Mutating a minibinder against an ECF sigma factor

The target is an RNA polymerase sigma-70 factor of the ECF subfamily, from Desulfotruncus.

Target sequence: MPLMGKPLSQLYSPEEILDLLYNTGFRLTGSHRETTDLVLSAFDTLTGCEKIKFSTALKGLCSVYIKTAAKNLDQPLYRNNCSMGKVQEALLSLPHKERLVVVLREILGLDYDAISNMTDLEKKDVAKLLAIGRSCLVNQLLLIAEEPKRVVHSNN

Starting binder sequence: QLERLVRRYKRRWKRQNRRFIKFILRLDEELQAARNNGEDDDDTDDLFDELLSALDEELAGWDEYFEERPEEIERLLARFYARRRRR

Predicted complex (target, then binder):
């Protein structure tokens, strides 16, 4: 299992679970307010468990994210209040499913079986979404490298 | 106590973003291979430095956000612990 350093069944402390969920949510949304709402909503999906497993919390987060993305298909292109890094901007340019799969695979290190379980997608669909998402990321970052002065909309 | 909680979360944010840094490093390898068929290119090195600098700026923004809003960390933790206690 070269891409998973830890099994998803491993129990994490509450603070570790919160950290991992928050970082995942931020990569998906690019916004602290949206991430907070996403994580709080994911906690609302948890039921009857004395020990919260990361895998259960992560599945809740993915479920809320997919439902929220389905309702907000026309996401705003610009945000007024934050400067985002180029990689984060490239992630936000991805469609929601591709973005989710890329984040789960490349940042959290989940294997295809775990991603399929988290998203309720078949493994072949996970593989397709990942390939598209990684290709789009590389192309976006190459475009940014070709026009470094476009980081600032005006030099004057 | 609240200052200590905020300071602890700032350190945890740095640790969690180590995964994102590793992802950036893998992307850098792909970008170099795609750009010039193995030609050494100073523009590629500048892009990688820009990506890391942008991440450093983002993490500073995380620190600033939570320094101004320590109650958000408290709310997240309180909601998490209340959920566990009630169920």
């Amino acid at each position: 299992m070269p891409l998973m350093g830890k099994p998803l069944s491993q129990l994490y402390s509450p603070e570790e679970i919160l950290d991992l969920l928050y970082n995942t949510g931020f990569r998906l949304t690019g916004s602290h307010r949206e991430t907070t709402d996403l994580v709080l909503s994911a906690f609302d999906t948890l039921t009857g468990c004395e020990k919260i497993k990361f895998s259960t919390a992560l599945k809740g987060l993915c479920s809320v994210y997919i439902k929220t993305a389905a309702k907000n298909l026309d996401q705003p292109l610009y945000r007024n209040n934050c400067s985002m890094g180029k990689v984060q901007e490239a992630l936000l340019s991805l469609p929601h499913k591709e973005r989710l799969v890329v984040v789960l695979r490349e940042i959290l290190g989940l294997d295809y079986d775990a991603i399929s379980n988290m998203t309720d997608l078949e493994k072949k669909d996970v593989a397709k979404l990942l390939a598209i998402g990684r290709s789009c990321l590389v192309n976006q970052l190459l475009l940014i490298a070709e026009e470094p002065k476009r980081v600032v909309h005006s030099n004057n | 106590q609240l200052e200590r909680l905020v300071r602890r979360y700032k350190r945890r944010w740095k640790r969690q973003n180590r995964r994102f840094i590793k992802f950036i490093l893998r992307l850098d390898e792909e970008l170099q291979a795609a750009r010039n068929n193995g030609e050494d290119d100073d523009d590629t090195d500048d892009l990688f430095d820009e990506l890391l600098s942008a991440l450093d700026e983002e993490l500073a923004g995380w620190d600033e956000y939570f320094e101004e809003r320590p109650e958000e960390i408290e709310r997240l933790l309180a909601r998490f612990y209340a959920r566990r206690r009630r169920r």

All structures and binding effects described here are predicted by computation, and none has been measured.

The first candidate introduces Y9T, E58K and Y81F into the starting binder, the initial baseline. Binder Y9 rests on target L18, E58 forms a salt bridge with target R27, and Y81 touches target P14 and hydrogen-bonds to target E15. Together the mutations are expected to weaken binding greatly. No reliable pose emerges, so contacts cannot assign blame, although placing lysine opposite an arginine is a plausible cost.

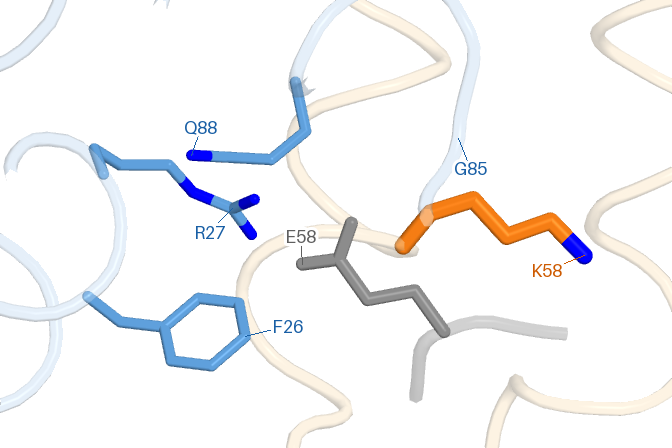
E58K, laid onto the earlier pose near target F26, R27 and Q88, with the old side chain gray, the new one orange and target residues blue. Each close-up shows one of several predicted models, with close polar atoms joined by dashes; the discussion ignores those that don't recur across predictions.

The next candidate combines L5F, L55F and R84F. Binder L5 has no lasting contact, L55 grazes target R27, and R84 touches target I52 and hydrogen-bonds to the backbone of target E50. For the binder carrying these mutations, predicted association is favored over the baseline. The pose shifts, with F5 on target L18 and Y22, F55 on target V87, and F84 on target P14 and F43. Binder R8 gains a salt bridge to target D19, while binder E58 loses its bridge. Added nonpolar packing from all three helices probably helps, though no single mutation can be credited. This becomes the baseline.

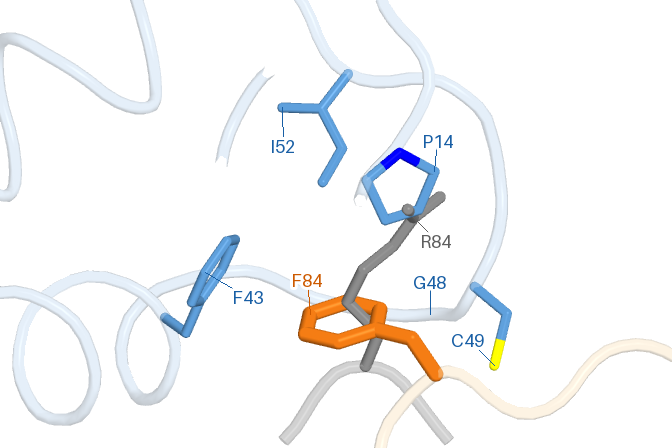
R84F near target P14, F43 and I52, with the old binder laid onto the new pose.

R83E changes a helix 3 arginine that hydrogen-bonds to the backbone of target F43 and L46. Engineered into the baseline, it is predicted to loosen binding. The glutamate only brushes target I52. It cannot donate hydrogen bonds to backbone carbonyls, and its negative charge may be unwelcome near those oxygens and target D44.

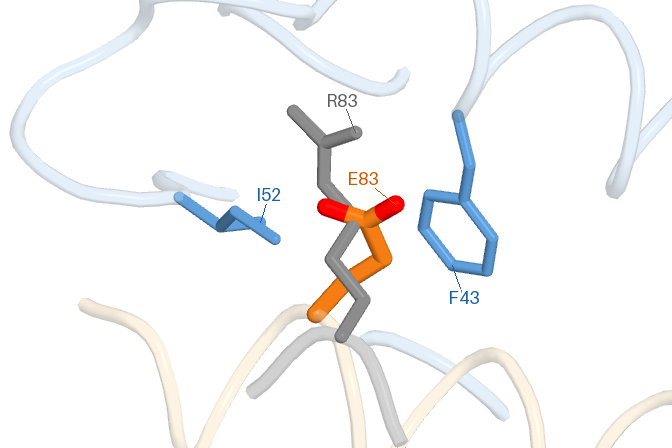
R83E near target F43 and I52, with the old binder laid onto the new pose.

D28V replaces a helix 1 aspartate lying against target L142. Relative to the baseline, it makes a better predicted binder. The valine touches both V138 and L142 of the target, and elsewhere binder Q16 gains a hydrogen bond to target N23. A carboxylate is costly to strip of water against a hydrophobic surface, so a small nonpolar residue probably suits this patch better. V28 joins the baseline.

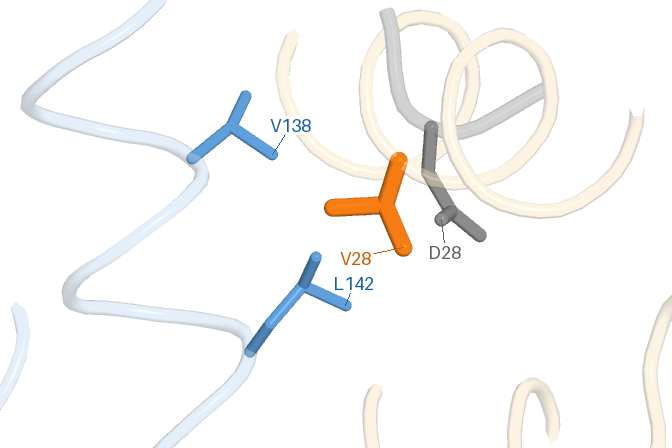
D28V beside target V138 and L142.

E72R alters a helix 3 glutamate that contacts target H32 and R33 and makes a backbone hydrogen bond to target T36. It is expected to weaken binding sharply. The arginine still touches target R33 and finds a salt bridge with target D37, but the H32 and T36 contacts disappear. The new bridge apparently cannot repay those losses and the placement of a positive charge beside R33.

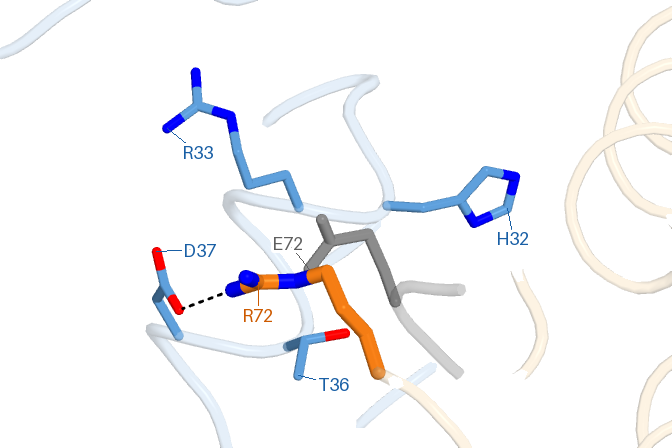
E72R among target H32, R33, T36 and D37.

Y65H exchanges the helix 2 tyrosine that leans on target H32. With this mutation, computed association is strongly disfavored relative to the baseline. The histidine still meets target H32, and binder F66 now does too, so the contacts do not explain the loss. The larger, less polar tyrosine ring may simply cover this spot better.

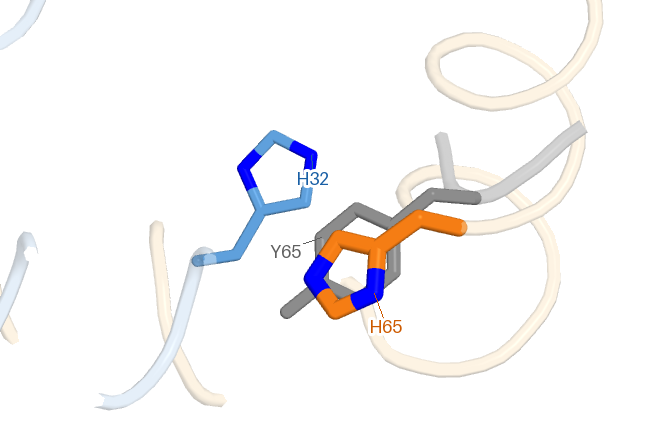
Y65H beside target H32.

Another candidate carries Y9L, F80V and R83K. Binder Y9 lies on target Y22 and N23, and F80 covers target P14, E15, L18 and F43. Binder R83 bonds to the target backbone at F43 and L46 and pairs with target D44. Built into the baseline, the three mutations roughly preserve predicted binding. L9 adds contact with target D19 and a backbone hydrogen bond to target N23. V80 reaches only target L18 and F43, and K83 merely rests against that phenylalanine. A gain on helix 1 may offset losses on helix 3. The baseline is unchanged.

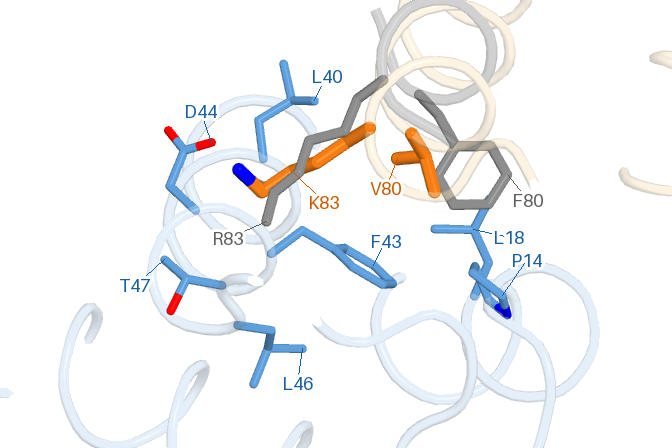
F80V and R83K near target P14, L18, F43, D44 and L46.

L51F affects a helix 2 leucine in glancing contact with target V87 and L141. Relative to the baseline, it makes a much poorer predicted binder. The phenylalanine packs against both target residues, so the contacts offer no explanation. The ring may crowd neighboring binder side chains, a reminder that more contact need not mean a better fit.

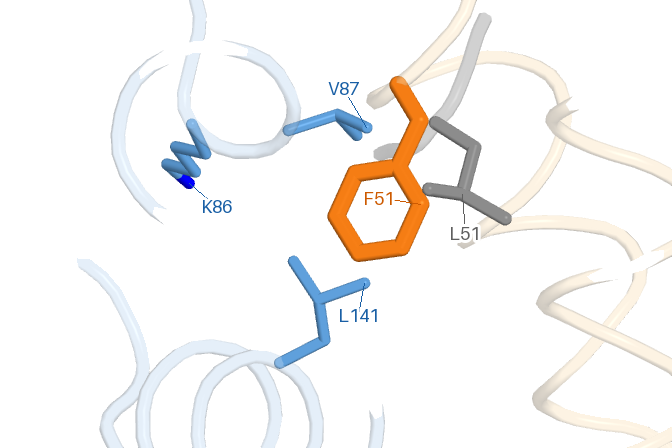
L51F near target K86, V87 and L141.

F84L changes the residue near the end of helix 3 that sits on target P14 and F43. It is expected to leave binding about as it is. The leucine retains only P14, and binder R83 loses its hydrogen bonds to the target backbone. A smaller hydrophobic group seems adequate here. Those hydrogen bonds also appear dispensable, suggesting that R83E suffers mainly from its charge. The baseline keeps F84.

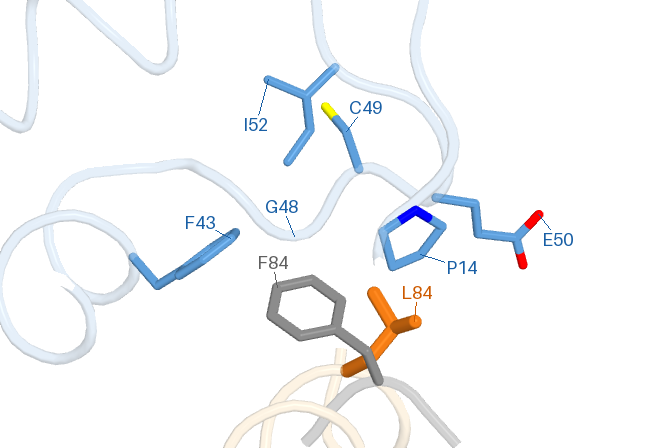
F84L near target P14, F43 and I52.

Y9L now comes alone, replacing the helix 1 tyrosine on target Y22 and N23. For the binder carrying it, modelled association is favored over the baseline. The leucine fits against target D19 and Y22 and makes a backbone hydrogen bond to target N23. Binder F66 gains contact with target Y22 and H32, while a few contacts lapse, including that of binder W62 with target Y22. The smaller side chain may let the helices settle better around Y22. L9 is carried forward.

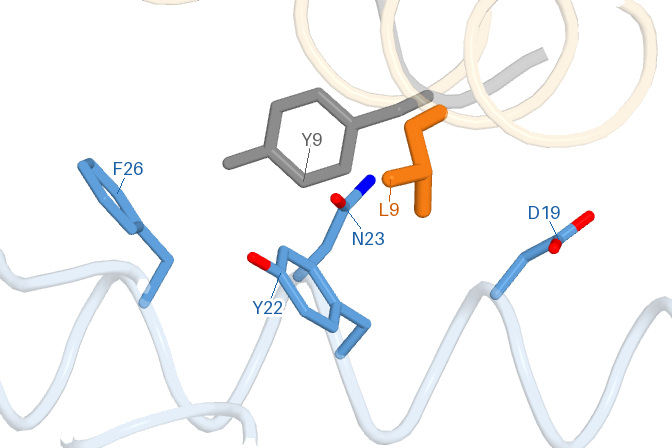
Y9L among target D19, Y22, N23 and F26.

A54V, E58D and Y65H all fall in helix 2, where A54 skims target G85, E58 touches target Q88, and Y65 meets target H32. Engineered into the baseline, they are predicted to loosen binding. V54 contacts target K86, D58 contacts target V87, and H65 touches target M84 and makes a backbone hydrogen bond to target H32. Binder W62 loses contact with that histidine. Y65H is a likely contributor given its earlier result, but the shares cannot be separated here.

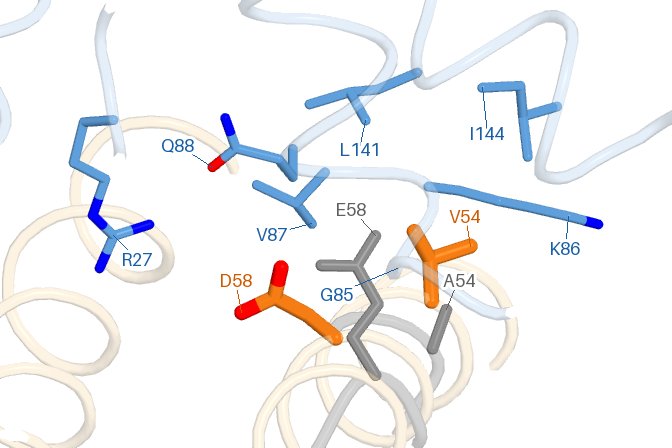
E58D and A54V near target G85, K86, V87 and Q88, with the old binder laid onto the new pose.

The next candidate brings together R19Y, L27E and F66S. Binder R19 grazes target L3 and M4, L27 lies on target R134 and V138, and F66 rests on target Y22 and H32. Compared with the baseline, this is a poorer binder in the prediction. Y19 only brushes the target's N-terminus, E27 keeps target V138 but forms no salt bridge with R134, and S66 has no stable contact. Making two hydrophobic contact residues polar is the probable cost, though neither change is isolated.

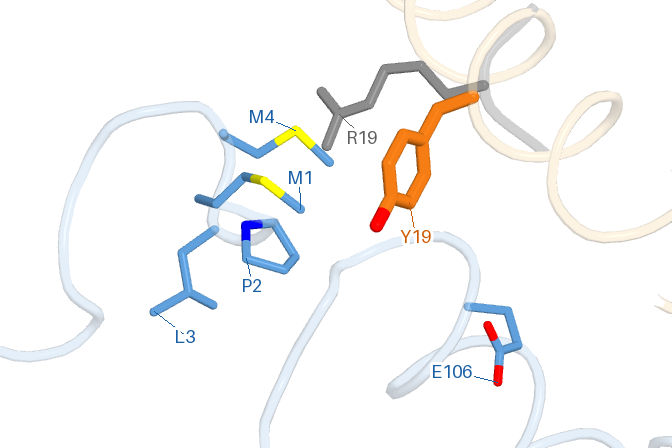
R19Y near target M1, P2, L3, M4 and E106.

A54V by itself replaces the alanine that lightly touches target G85. It is expected to weaken binding. The valine presses on target G85 and K86, and other contacts are unchanged, leaving no evident cause. Its branched side chain favors helices less than alanine does and may be too bulky so near the target backbone. It may therefore also contribute to the loss in the helix 2 triple mutant.

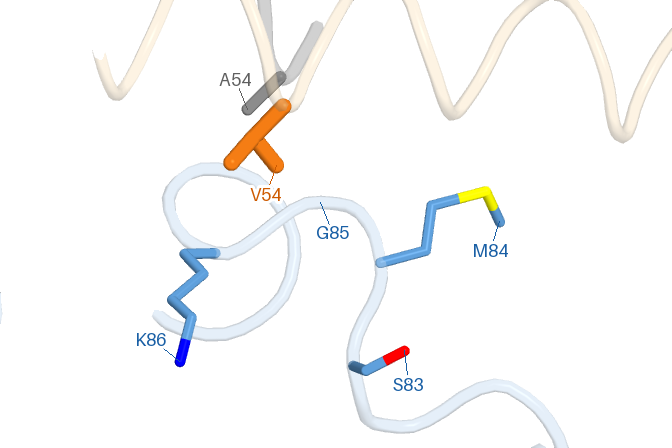
A54V beside target S83, M84, G85 and K86.

R8K, L77D and R85K arrive together. Binder R8 touches target E15 and pairs with target D19, L77 grazes target L18, and R85, just past helix 3, touches target P14 and pairs with target E15. For this binder, predicted association is strongly disfavored relative to the baseline. K8 makes only faint contact, D77 and K85 make none that persists, and binder F5 and I73 leave target Y22. Lysine may substitute poorly for arginine's broad guanidinium group, and aspartate may disrupt nonpolar packing around position 77. Either could dominate.

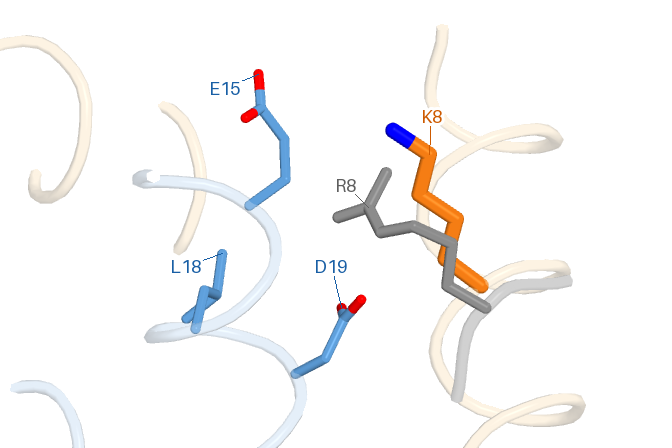
R8K near target E15, L18 and D19.

F80V alone changes the helix 3 ring that spans target P14, E15, L18 and F43. Placed in the baseline, it loosens predicted binding. The valine again reaches only L18 and F43, probably because it is too short to cover the patch. This fits the idea that Y9L masks its cost in the earlier combination.

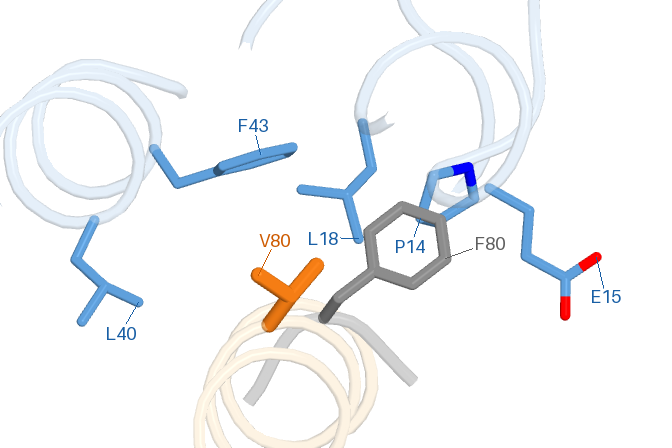
F80V among target P14, E15, L18, L40 and F43.

The best design overall carries L5F, Y9L, D28V, L55F and R84F. It has a confidently modelled interface and is predicted to bind far better than the starting binder.

Final binder sequence: QLERFVRRLKRRWKRQNRRFIKFILRLVEELQAARNNGEDDDDTDDLFDELLSAFDEELAGWDEYFEERPEEIERLLARFYARFRRR

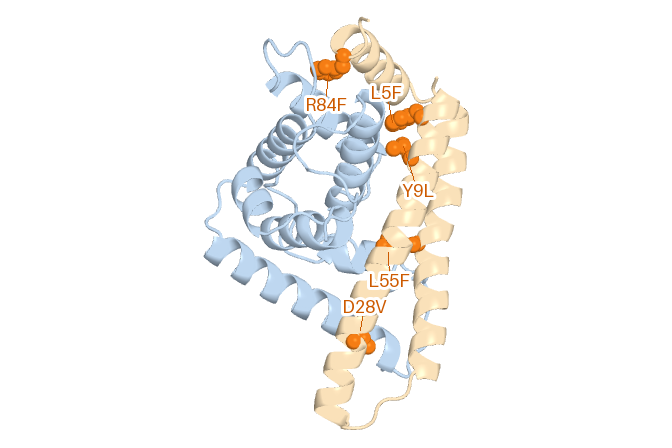
The final complex, with the target pale blue, the binder pale orange and the side chains that differ from the start as orange spheres.

The predictions favor a binder that covers the target's nonpolar patches with hydrophobic side chains of fitting size. Around target L18 and Y22, these are binder F5, L9 and F66, with leucine preferred to tyrosine at position 9. Near target P14 and F43, binder position 80 prefers phenylalanine to valine, while 84 accepts phenylalanine or leucine. Binder F55 covers target V87, and binder L27 and V28 meet target V138 and L142. Opposite target H32, binder position 65 strongly prefers tyrosine to histidine. Binder W13, F20, F23, W62 and L76 also line the modelled interface, but remain untested.

Among charged positions, the predictions favor keeping binder E72 beside target R33 and a positive residue at binder position 83. Binder R8 and R85, facing target D19 and E15, also seem worth keeping, although that evidence comes from combined mutations. They disfavor charge reversal at binder positions 72 and 83, extra bulk at 51 and 54, and combinations that put polar residues in place of binder L27, F66 or L77.